The target is a Mut7-C RNase domain-containing protein from Methanothrix, and the binder is a helical minibinder of 91 residues.

Target sequence: MKDRYLADLMLLRLARWLRMAGHDVSNPPEGSDDSGLLEVALKEGRTLLTRDRLLARRCGKAGASCILIRSSDLDEQLRELLAAGVTLEMNPERCTLCNGILRKVEASGAYGSPGPEDADSLWRCEVCGKIYWRGTHWQGIRERLAGGGA

Starting binder sequence: NSEAEARSERLTEREVDRIGQAAFNELKAAVAGMSVAEKFARLEEVTYLLQQDNIDALPGISPGMKETLKANGQRAQKAFIRNILIYADSQ

Co-folded model of the target and the binder:
């Protein structure tokens, strides 16, 4: 499933993991309350991710798309999304920090990023500039996204 | 818990904002003497604990405020996080 999402403040860590899976997940606008969050979800056509039952009911009444996440545990949250049909496979299309598009860049002497000495592929966020590469930590991320946290 | 979430649903927006601001004021006082690096680490730690529903482990928050946060559920905790993030961004 390839929707666009908007994360509520209680789910900012989940948002980062969804971005690791290539999903477009925006953060709440700075300083926004629930009314502002709902307005953005409607205006941008995003599915709101929230643990707040009142906000989820408000989404339903306003005709906004919403997924109510019940658990506070990340691995359980990922399982809830998988059960809802959200694809959870490692996919470096989105910056985990800012949701910006990742662009592939050449590895040859690209500034002293930690750890990519023999990386044949680097990605850079076109918005915030953060560098990404395949390292040993990617296997752990893939396993967790696949439900391996069980 | 389900009782705290039921209470959370009945709170007005003003009540939610008041609780979030009060909790944040305690945290702001608790970090006032810290270095910049220590301050941001503490703000990040508190945000993480709130998102995990681990209120009892919150550093720099009084026992009375911890009981208030637990009793008033998700919306109060979310308002607390909102204040933290606004403060962190202003620094």
């Amino acid at each position: 499933m390839k929707d666009r999402y908007l994360a509520d403040l209680m789910l900012l860590r989940l948002a980062r993991w969804l971005r690791m899976a290539g999903h477009d997940v925006s953060n709440p606008p700075e300083g926004s309350d629930d009314s502002g969050l709902l307005e953005v979800a409607l205006k941008e056509g995003r599915t709101l991710l929230t643990r707040d039952r009142l906000l989820a009911r408000r989404c339903g009444k306003a005709g906004a798309s919403c997924i109510l996440i019940r658990s506070s545990d990340l691995d359980e949250q990922l399982r809830e999304l998988l059960a809802a049909g959200v694809t959870l496979e490692m996919n470096p299309e989105r910056c985990t920090l800012c949701n910006g598009i990742l662009r592939k860049v050449e590895a040859s002497g690209a500034y002293g990023s930690p750890g990519p000495e023999d990386a044949d592929s680097l990605w850079r966020c076109e918005v915030c500039g953060k560098i990404y590469w395949r390292g040993t930590h990617w296997q752990g991320i893939r396993e967790r996204l696949a439900g391996g946290g069980a | 818990n389900s009782e705290a979430e039921a209470r959370s649903e009945r709170l007005t927006e003003r009540e939610v904002d008041r609780i979030g601001q009060a909790a944040f004021n305690e945290l702001k006082a608790a970090v006032a003497g810290m270095s910049v690096a220590e301050k941001f680490a503490r703000l990040e730690e508190v945000t993480y604990l709130l998102q995990q529903d681990n209120i009892d482990a919150l550093p720099g928050i009084s026992p009375g405020m911890k009981e208030t946060l637990k009793a008033n559920g998700q919306r109060a905790q979310k308002a607390f996080i909102r204040n933290i993030l606004i403060y962190a961004d202003s620094q």

The site on the target combines a hydrophobic loop, at Leu9 and Met10, with an acidic cluster of Asp8, Asp34 and Asp52 and several arginines, including Arg13, Arg51, Arg53 and Arg57. The starting binder makes most of its contacts through helix 5, with further contributions from helices 1 and 3 and a loop. All structures here, and every gain, loss or lack of change in affinity, are computed rather than measured.

## Glu13→Ile

Glu13→Ile, in binder helix 2, is expected to reduce affinity sharply relative to the starting design. The glutamate only grazes target Arg58, yet with isoleucine the binder can no longer be placed reliably. So slight a contact does not explain the loss.

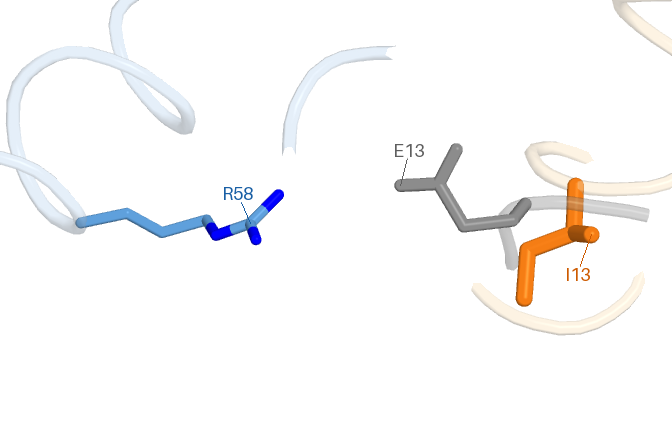
Binder Glu13→Ile near target Arg58, with the old side chain in gray, the new one in orange and target residues in blue. Throughout, dashed lines are the polar contacts of just the one model drawn; the text goes by what most predictions agree on, which may be fewer bonds.

## Gln74→Val

With Gln74→Val in helix 5, predicted affinity rises substantially, and this variant becomes the running best. Glutamine lies against target Met10, Arg51 and Asp52, and valine keeps the latter two. Elsewhere, binder Arg82 gains a hydrogen bond to the backbone of target Ser32, while binder Asp53 loses its salt bridge to target Arg51. A compact nonpolar side chain may let the helix settle better without the cost of burying an amide.

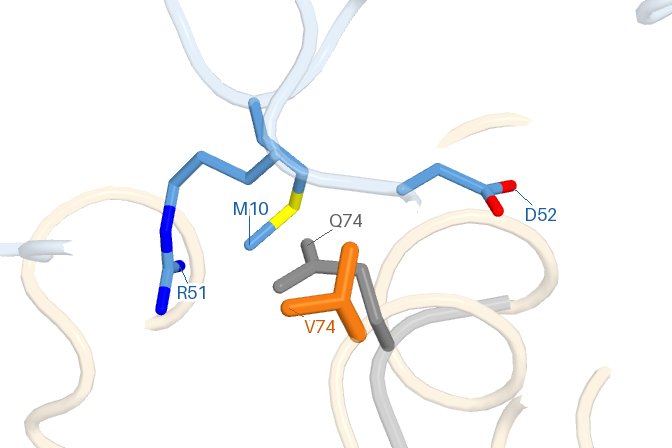
Binder Gln74→Val beside target Met10, Arg51 and Asp52.

## Gln52→Trp

Predicted affinity falls far below the running best with Gln52→Trp in helix 3. A hydrogen bond to target Arg13 gives way to packing against target Arg13, Ser72 and Leu74. The indole reaches more of the surface, but apparently suits it less well than a smaller polar group.

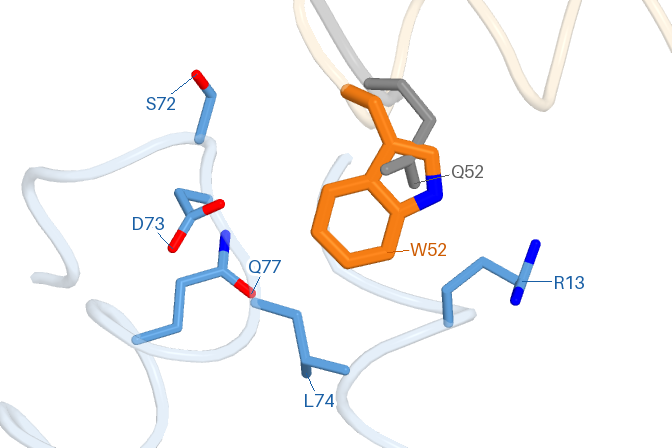
Binder Gln52→Trp among target residues including Arg13, Ser72 and Leu74.

## Glu9→Leu

Glu9→Leu, in helix 1, brings a large fall in predicted affinity. Glutamate rests against target Arg53 and forms a salt bridge with target Arg57. Leucine touches target Arg53 and Leu54 but cannot pair with a charge, which is probably the main cost. Binder Glu5 picks up a salt bridge to target Arg53, although binder Glu13 now sits near the like charge of target Asp34.

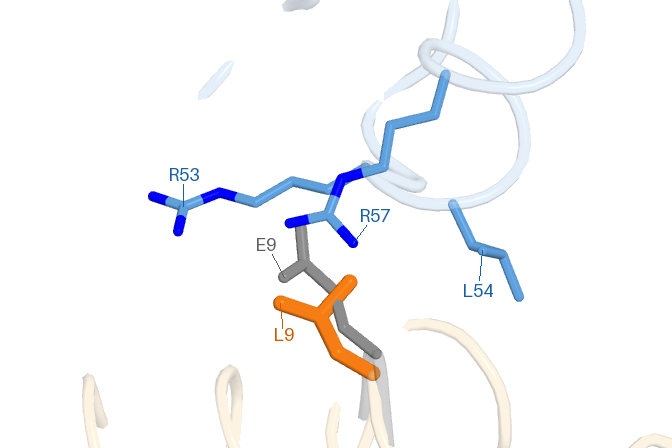
Binder Glu9→Leu with target Arg53, Leu54 and Arg57.

## Glu5→Gln

One turn earlier in helix 1, Glu5→Gln is expected to reduce affinity. Glutamate only brushes target Arg51 and Arg53, whereas glutamine hydrogen bonds to the backbone of that Arg51. Meanwhile, binder Arg82 loses its bond to target Ser32. A negative charge near these arginines may be worth more than the new hydrogen bond, even without close contact.

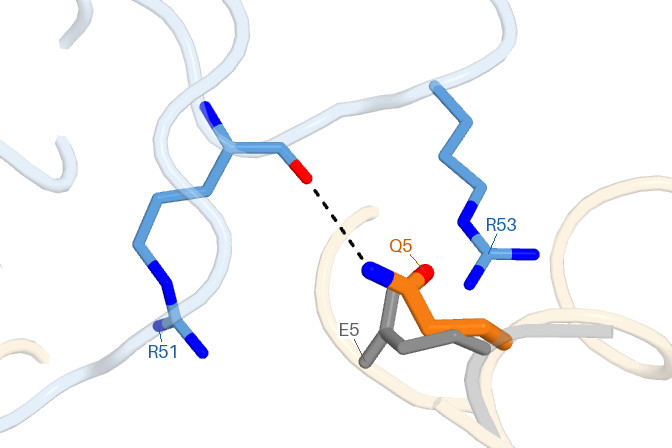
Binder Glu5→Gln near target Arg51 and Arg53.

## Gln51→Val

Gln51→Val in helix 3 lowers predicted affinity steeply. Glutamine hydrogen bonds to the backbone of target Leu9 and lies against target Met10, and the valine variant has no dependable binding pose. Valine lacks both the reach and the polar tip, so it likely removes an anchor on this target loop.

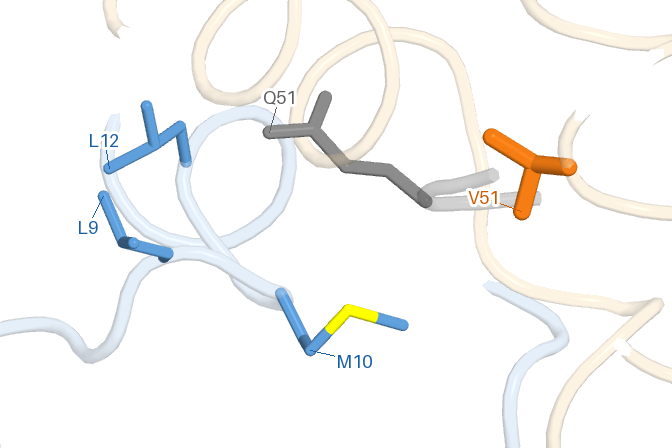
Binder Gln51→Val, laid onto the earlier design's pose, with target Leu9, Met10 and Leu12.

## Glu5→Asp

Predicted affinity is essentially unchanged by Glu5→Asp, and the running best keeps its glutamate. The shorter side chain still skims target Arg53, though no longer target Arg51. Set beside the glutamine variant, this suggests that charge matters more than length here.

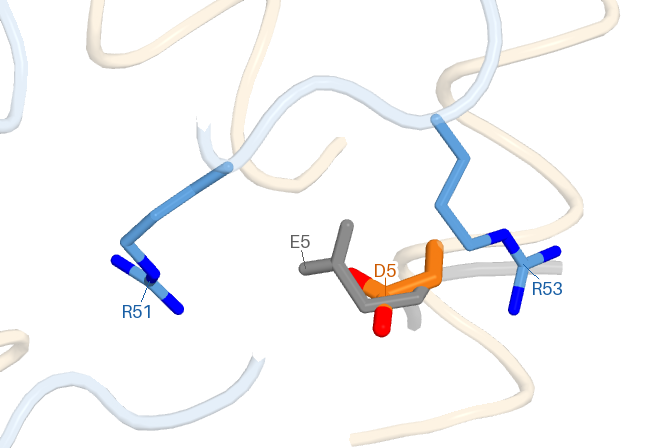
Binder Glu5→Asp near target Arg51 and Arg53.

## Arg75→Asn

In helix 5, Arg75→Asn is expected to reduce affinity greatly. Arginine lies across target Asp52 and Leu54, and with asparagine the binder's placement becomes uncertain. A short, neutral amide probably cannot replace a side chain that offers both an aliphatic stem to the leucine and positive charge near the acidic cluster.

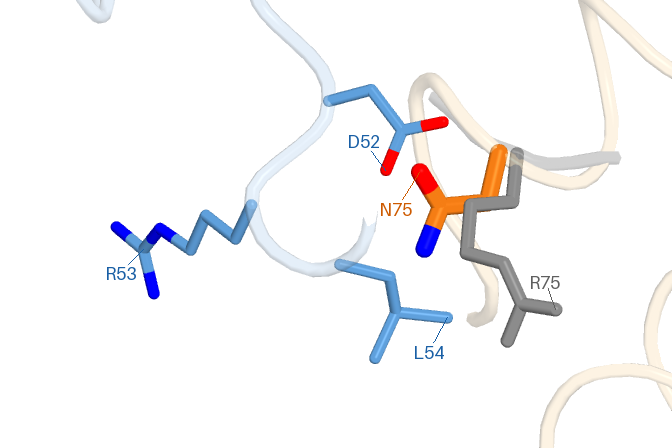
Binder Arg75→Asn with target Asp52, Arg53 and Leu54.

## Lys78→Asn

Lys78→Asn, on the next turn of helix 5, causes a severe drop in predicted affinity. Lysine packs along target Asp8, Leu9 and Met10 and forms salt bridges with target Asp8, Asp34 and Asp52. With asparagine, no well-defined complex emerges. The acidic cluster appears to need a positive charge delivered on a long side chain.

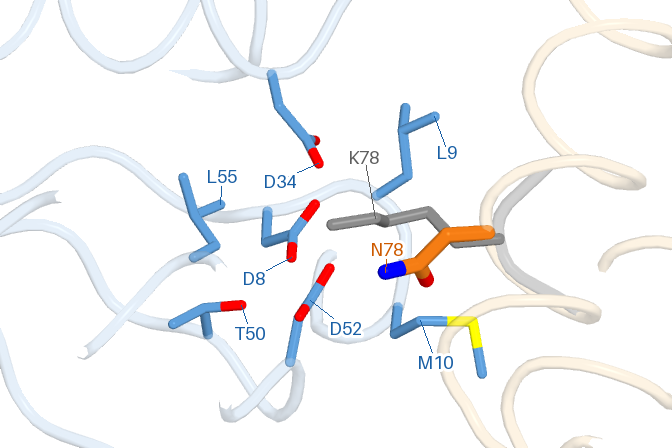
Binder Lys78→Asn, laid onto the earlier design's pose, with target residues including Asp8, Asp34 and Asp52.

## Ala29→Arg

Ala29→Arg in helix 2 leaves predicted affinity about where it was and is not carried forward. Neither residue makes a persistent contact with the target, which fits a position that tolerates added size and charge.

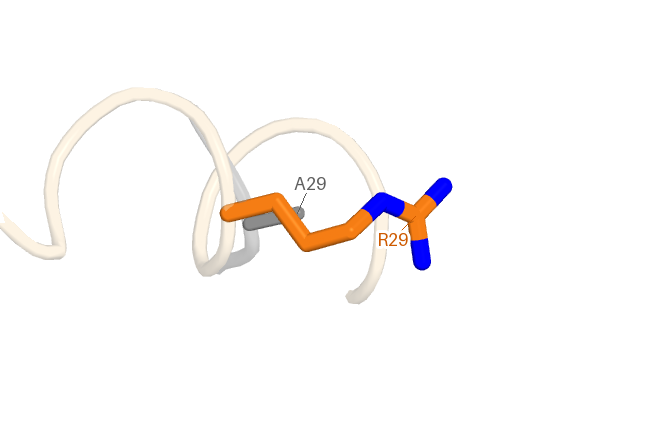
Binder Ala29→Arg, with no target residue close enough to be drawn.

## Glu9→Ile

Predicted affinity falls heavily with Glu9→Ile. Both the salt bridge to target Arg57 and the packing against target Arg53 disappear, and isoleucine finds no lasting partner. Binder Lys78 also stops packing against target Asp8. As with leucine, a hydrocarbon seems a poor substitute for a carboxylate beside these arginines.

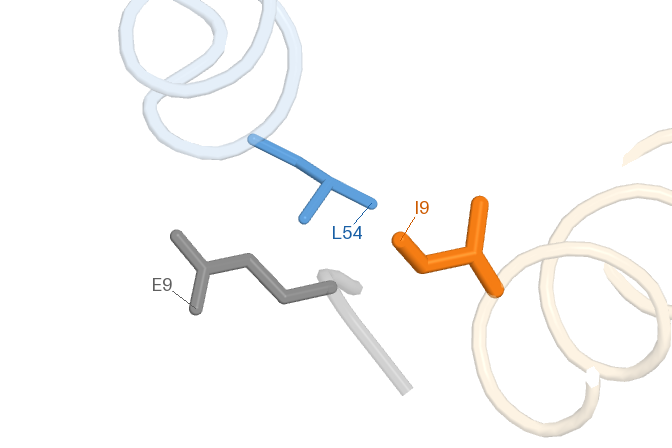
Binder Glu9→Ile near target Leu54, with the old binder laid onto the new pose.

## Leu50→Glu

The helix 3 mutation Leu50→Glu is expected to reduce affinity. Either side chain makes only glancing contact with target Met10, but binder Ile81 loses its packing against target Leu9, and binder Glu13 comes near the like charge of target Asp34. The effect may be indirect, with leucine helping to hold the binder's helices in position.

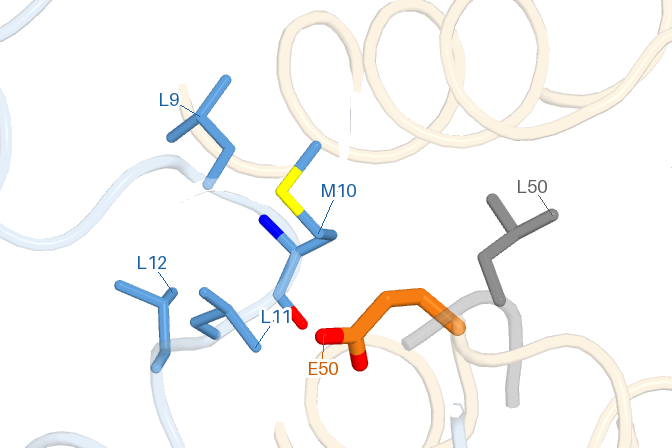
Binder Leu50→Glu beside target Leu9, Met10, Leu11 and Leu12.

## Arg75→Leu

With Arg75→Leu, predicted affinity falls a long way. In place of arginine's contacts with target Asp52 and Leu54, there is no pose that can be trusted. Since both leucine and asparagine fare badly, the position probably depends on arginine's length, its charge, or both.

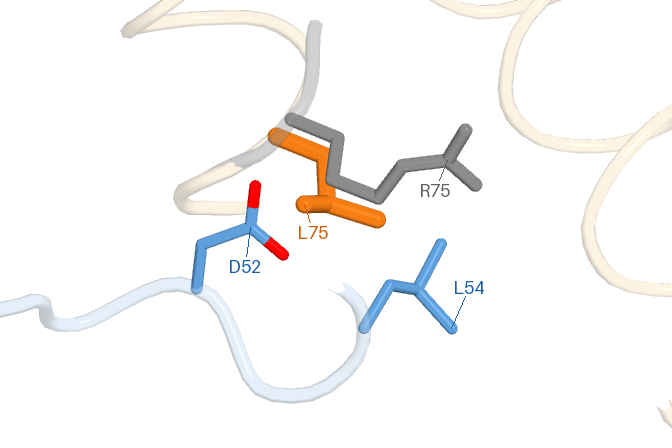
Binder Arg75→Leu with target Asp52 and Leu54.

## Glu9→Arg

The charge reversal Glu9→Arg is expected to reduce affinity strongly. The contacts with target Arg53 and Arg57 are lost, and the new arginine ends up near target Arg58, where repulsion is likely. Binder Gln52 gains a backbone hydrogen bond with target Ser72, while binder Arg82 loses its bond to target Ser32. Together with leucine and isoleucine, this points to a need for negative charge at binder position 9.

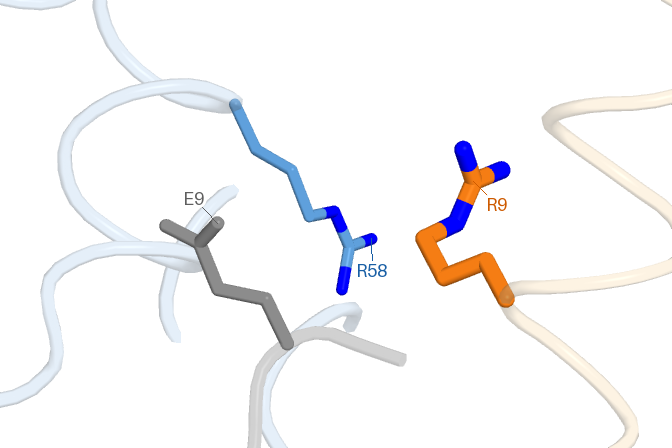
Binder Glu9→Arg near target Arg58, with the old binder laid onto the new pose.

## Ser2→Pro

Ser2→Pro, at the start of helix 1, is expected to enhance affinity, and it joins Val74 in the running best. Neither serine nor proline contacts the target steadily. Elsewhere, binder Gln51 shifts its hydrogen bonding from the backbone of target Leu9 to that of target Leu12 and Arg13. Proline is well tolerated in a helix's first turn and may stiffen it, but the contacts do not show how this would reach Gln51.

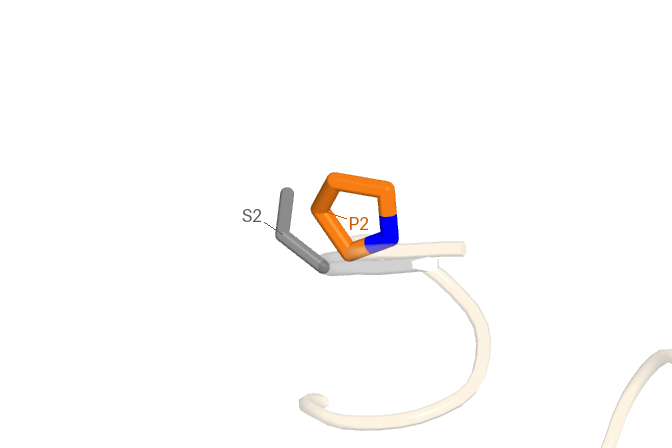
Binder Ser2→Pro, with no target residue near enough to appear.

## Tyr48→Asp

Predicted affinity rises with Tyr48→Asp in helix 3, which is carried forward alongside Pro2 and Val74. Tyrosine leans against target Arg13, whereas aspartate hardly reaches it. Helix 5, however, gains contacts: binder Ile81 meets target Met10, and binder Arg82 packs against target Ser32 and hydrogen bonds to the backbone of target Gly31. Removing the ring may allow closer seating, while the carboxylate could still attract target Arg13 from a distance.

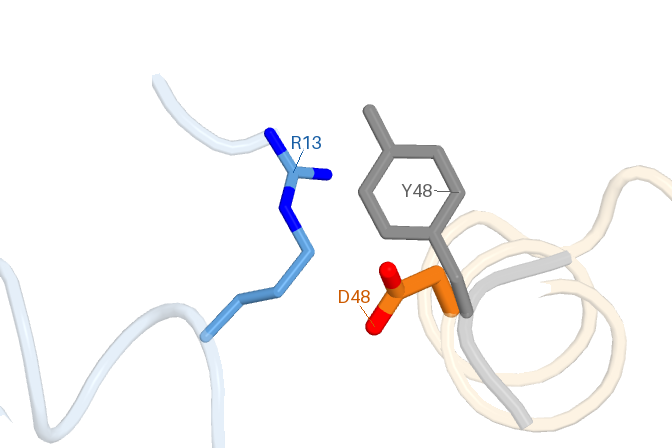
Binder Tyr48→Asp beside target Arg13.

## Lys78→His

Lys78→His lowers predicted affinity relative to this running best. Histidine keeps the packing against target Asp8, Leu9 and Met10 and adds a hydrogen bond to the Leu9 backbone, but lysine's salt bridges to the acidic cluster are gone. Binder Arg75 now pairs with target Asp34 and Asp52, while binder Arg82 loses its hydrogen bonds to target Gly31 and Ser32. The retained packing and replacement salt bridges may soften the loss, but a mostly neutral ring seems unable to stand in for lysine.

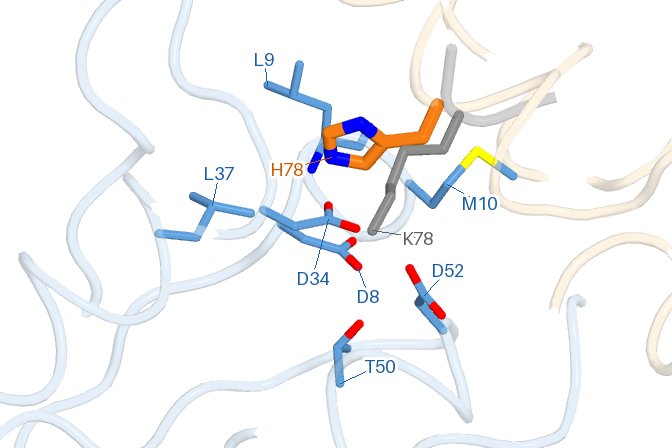
Binder Lys78→His among target residues including Asp8, Leu9, Met10, Asp34 and Asp52.

## The best design and what the target wants

The best design overall is Ser2→Pro/Tyr48→Asp/Gln74→Val, with a confidently modelled interface and a predicted affinity far above that of the start.

Final binder sequence: NPEAEARSERLTEREVDRIGQAAFNELKAAVAGMSVAEKFARLEEVTDLLQQDNIDALPGISPGMKETLKANGVRAQKAFIRNILIYADSQ

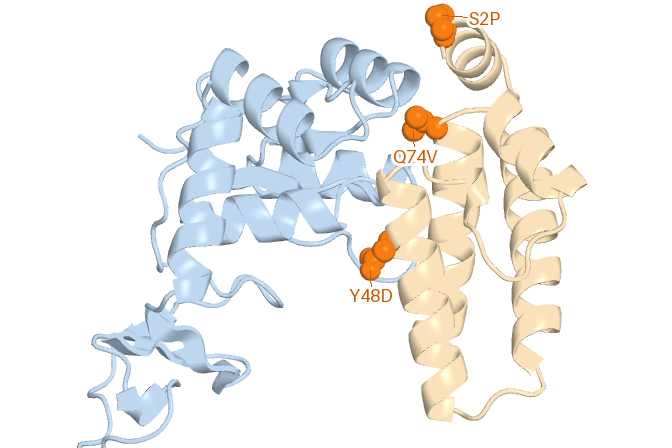
The final complex, with the target in pale blue, the binder in pale orange and the side chains that differ from the start as orange spheres.

The predictions favor a binder that matches both charged patches of this site. On helix 5, they favor long, basic side chains: Lys78 reaching target Asp8, Asp34 and Asp52, and Arg75 lying over target Asp52 and Leu54. On helix 1, they favor acids, with Glu9 pairing with target Arg53 and Arg57 and either glutamate or aspartate at position 5. Helix 3 does best with the polar Gln51 bonding to the target backbone and Gln52 beside target Arg13. Binder Ile81 covers target Leu9 and Met10, and binder Arg82 holds the backbone of target Gly31 and Ser32, although neither position is varied here.

Around these anchors, the predictions favor a compact valine at binder position 74, aspartate over tyrosine at 48, leucine at 50 and proline at 2. They argue against neutralizing the binder's interface charges or reversing that of Glu9, and against valine at 51, tryptophan at 52 or isoleucine at 13. Extra packing alone is a poor guide, since predicted affinity falls in the variants where the mutated side chain trades a salt bridge or hydrogen bond for it.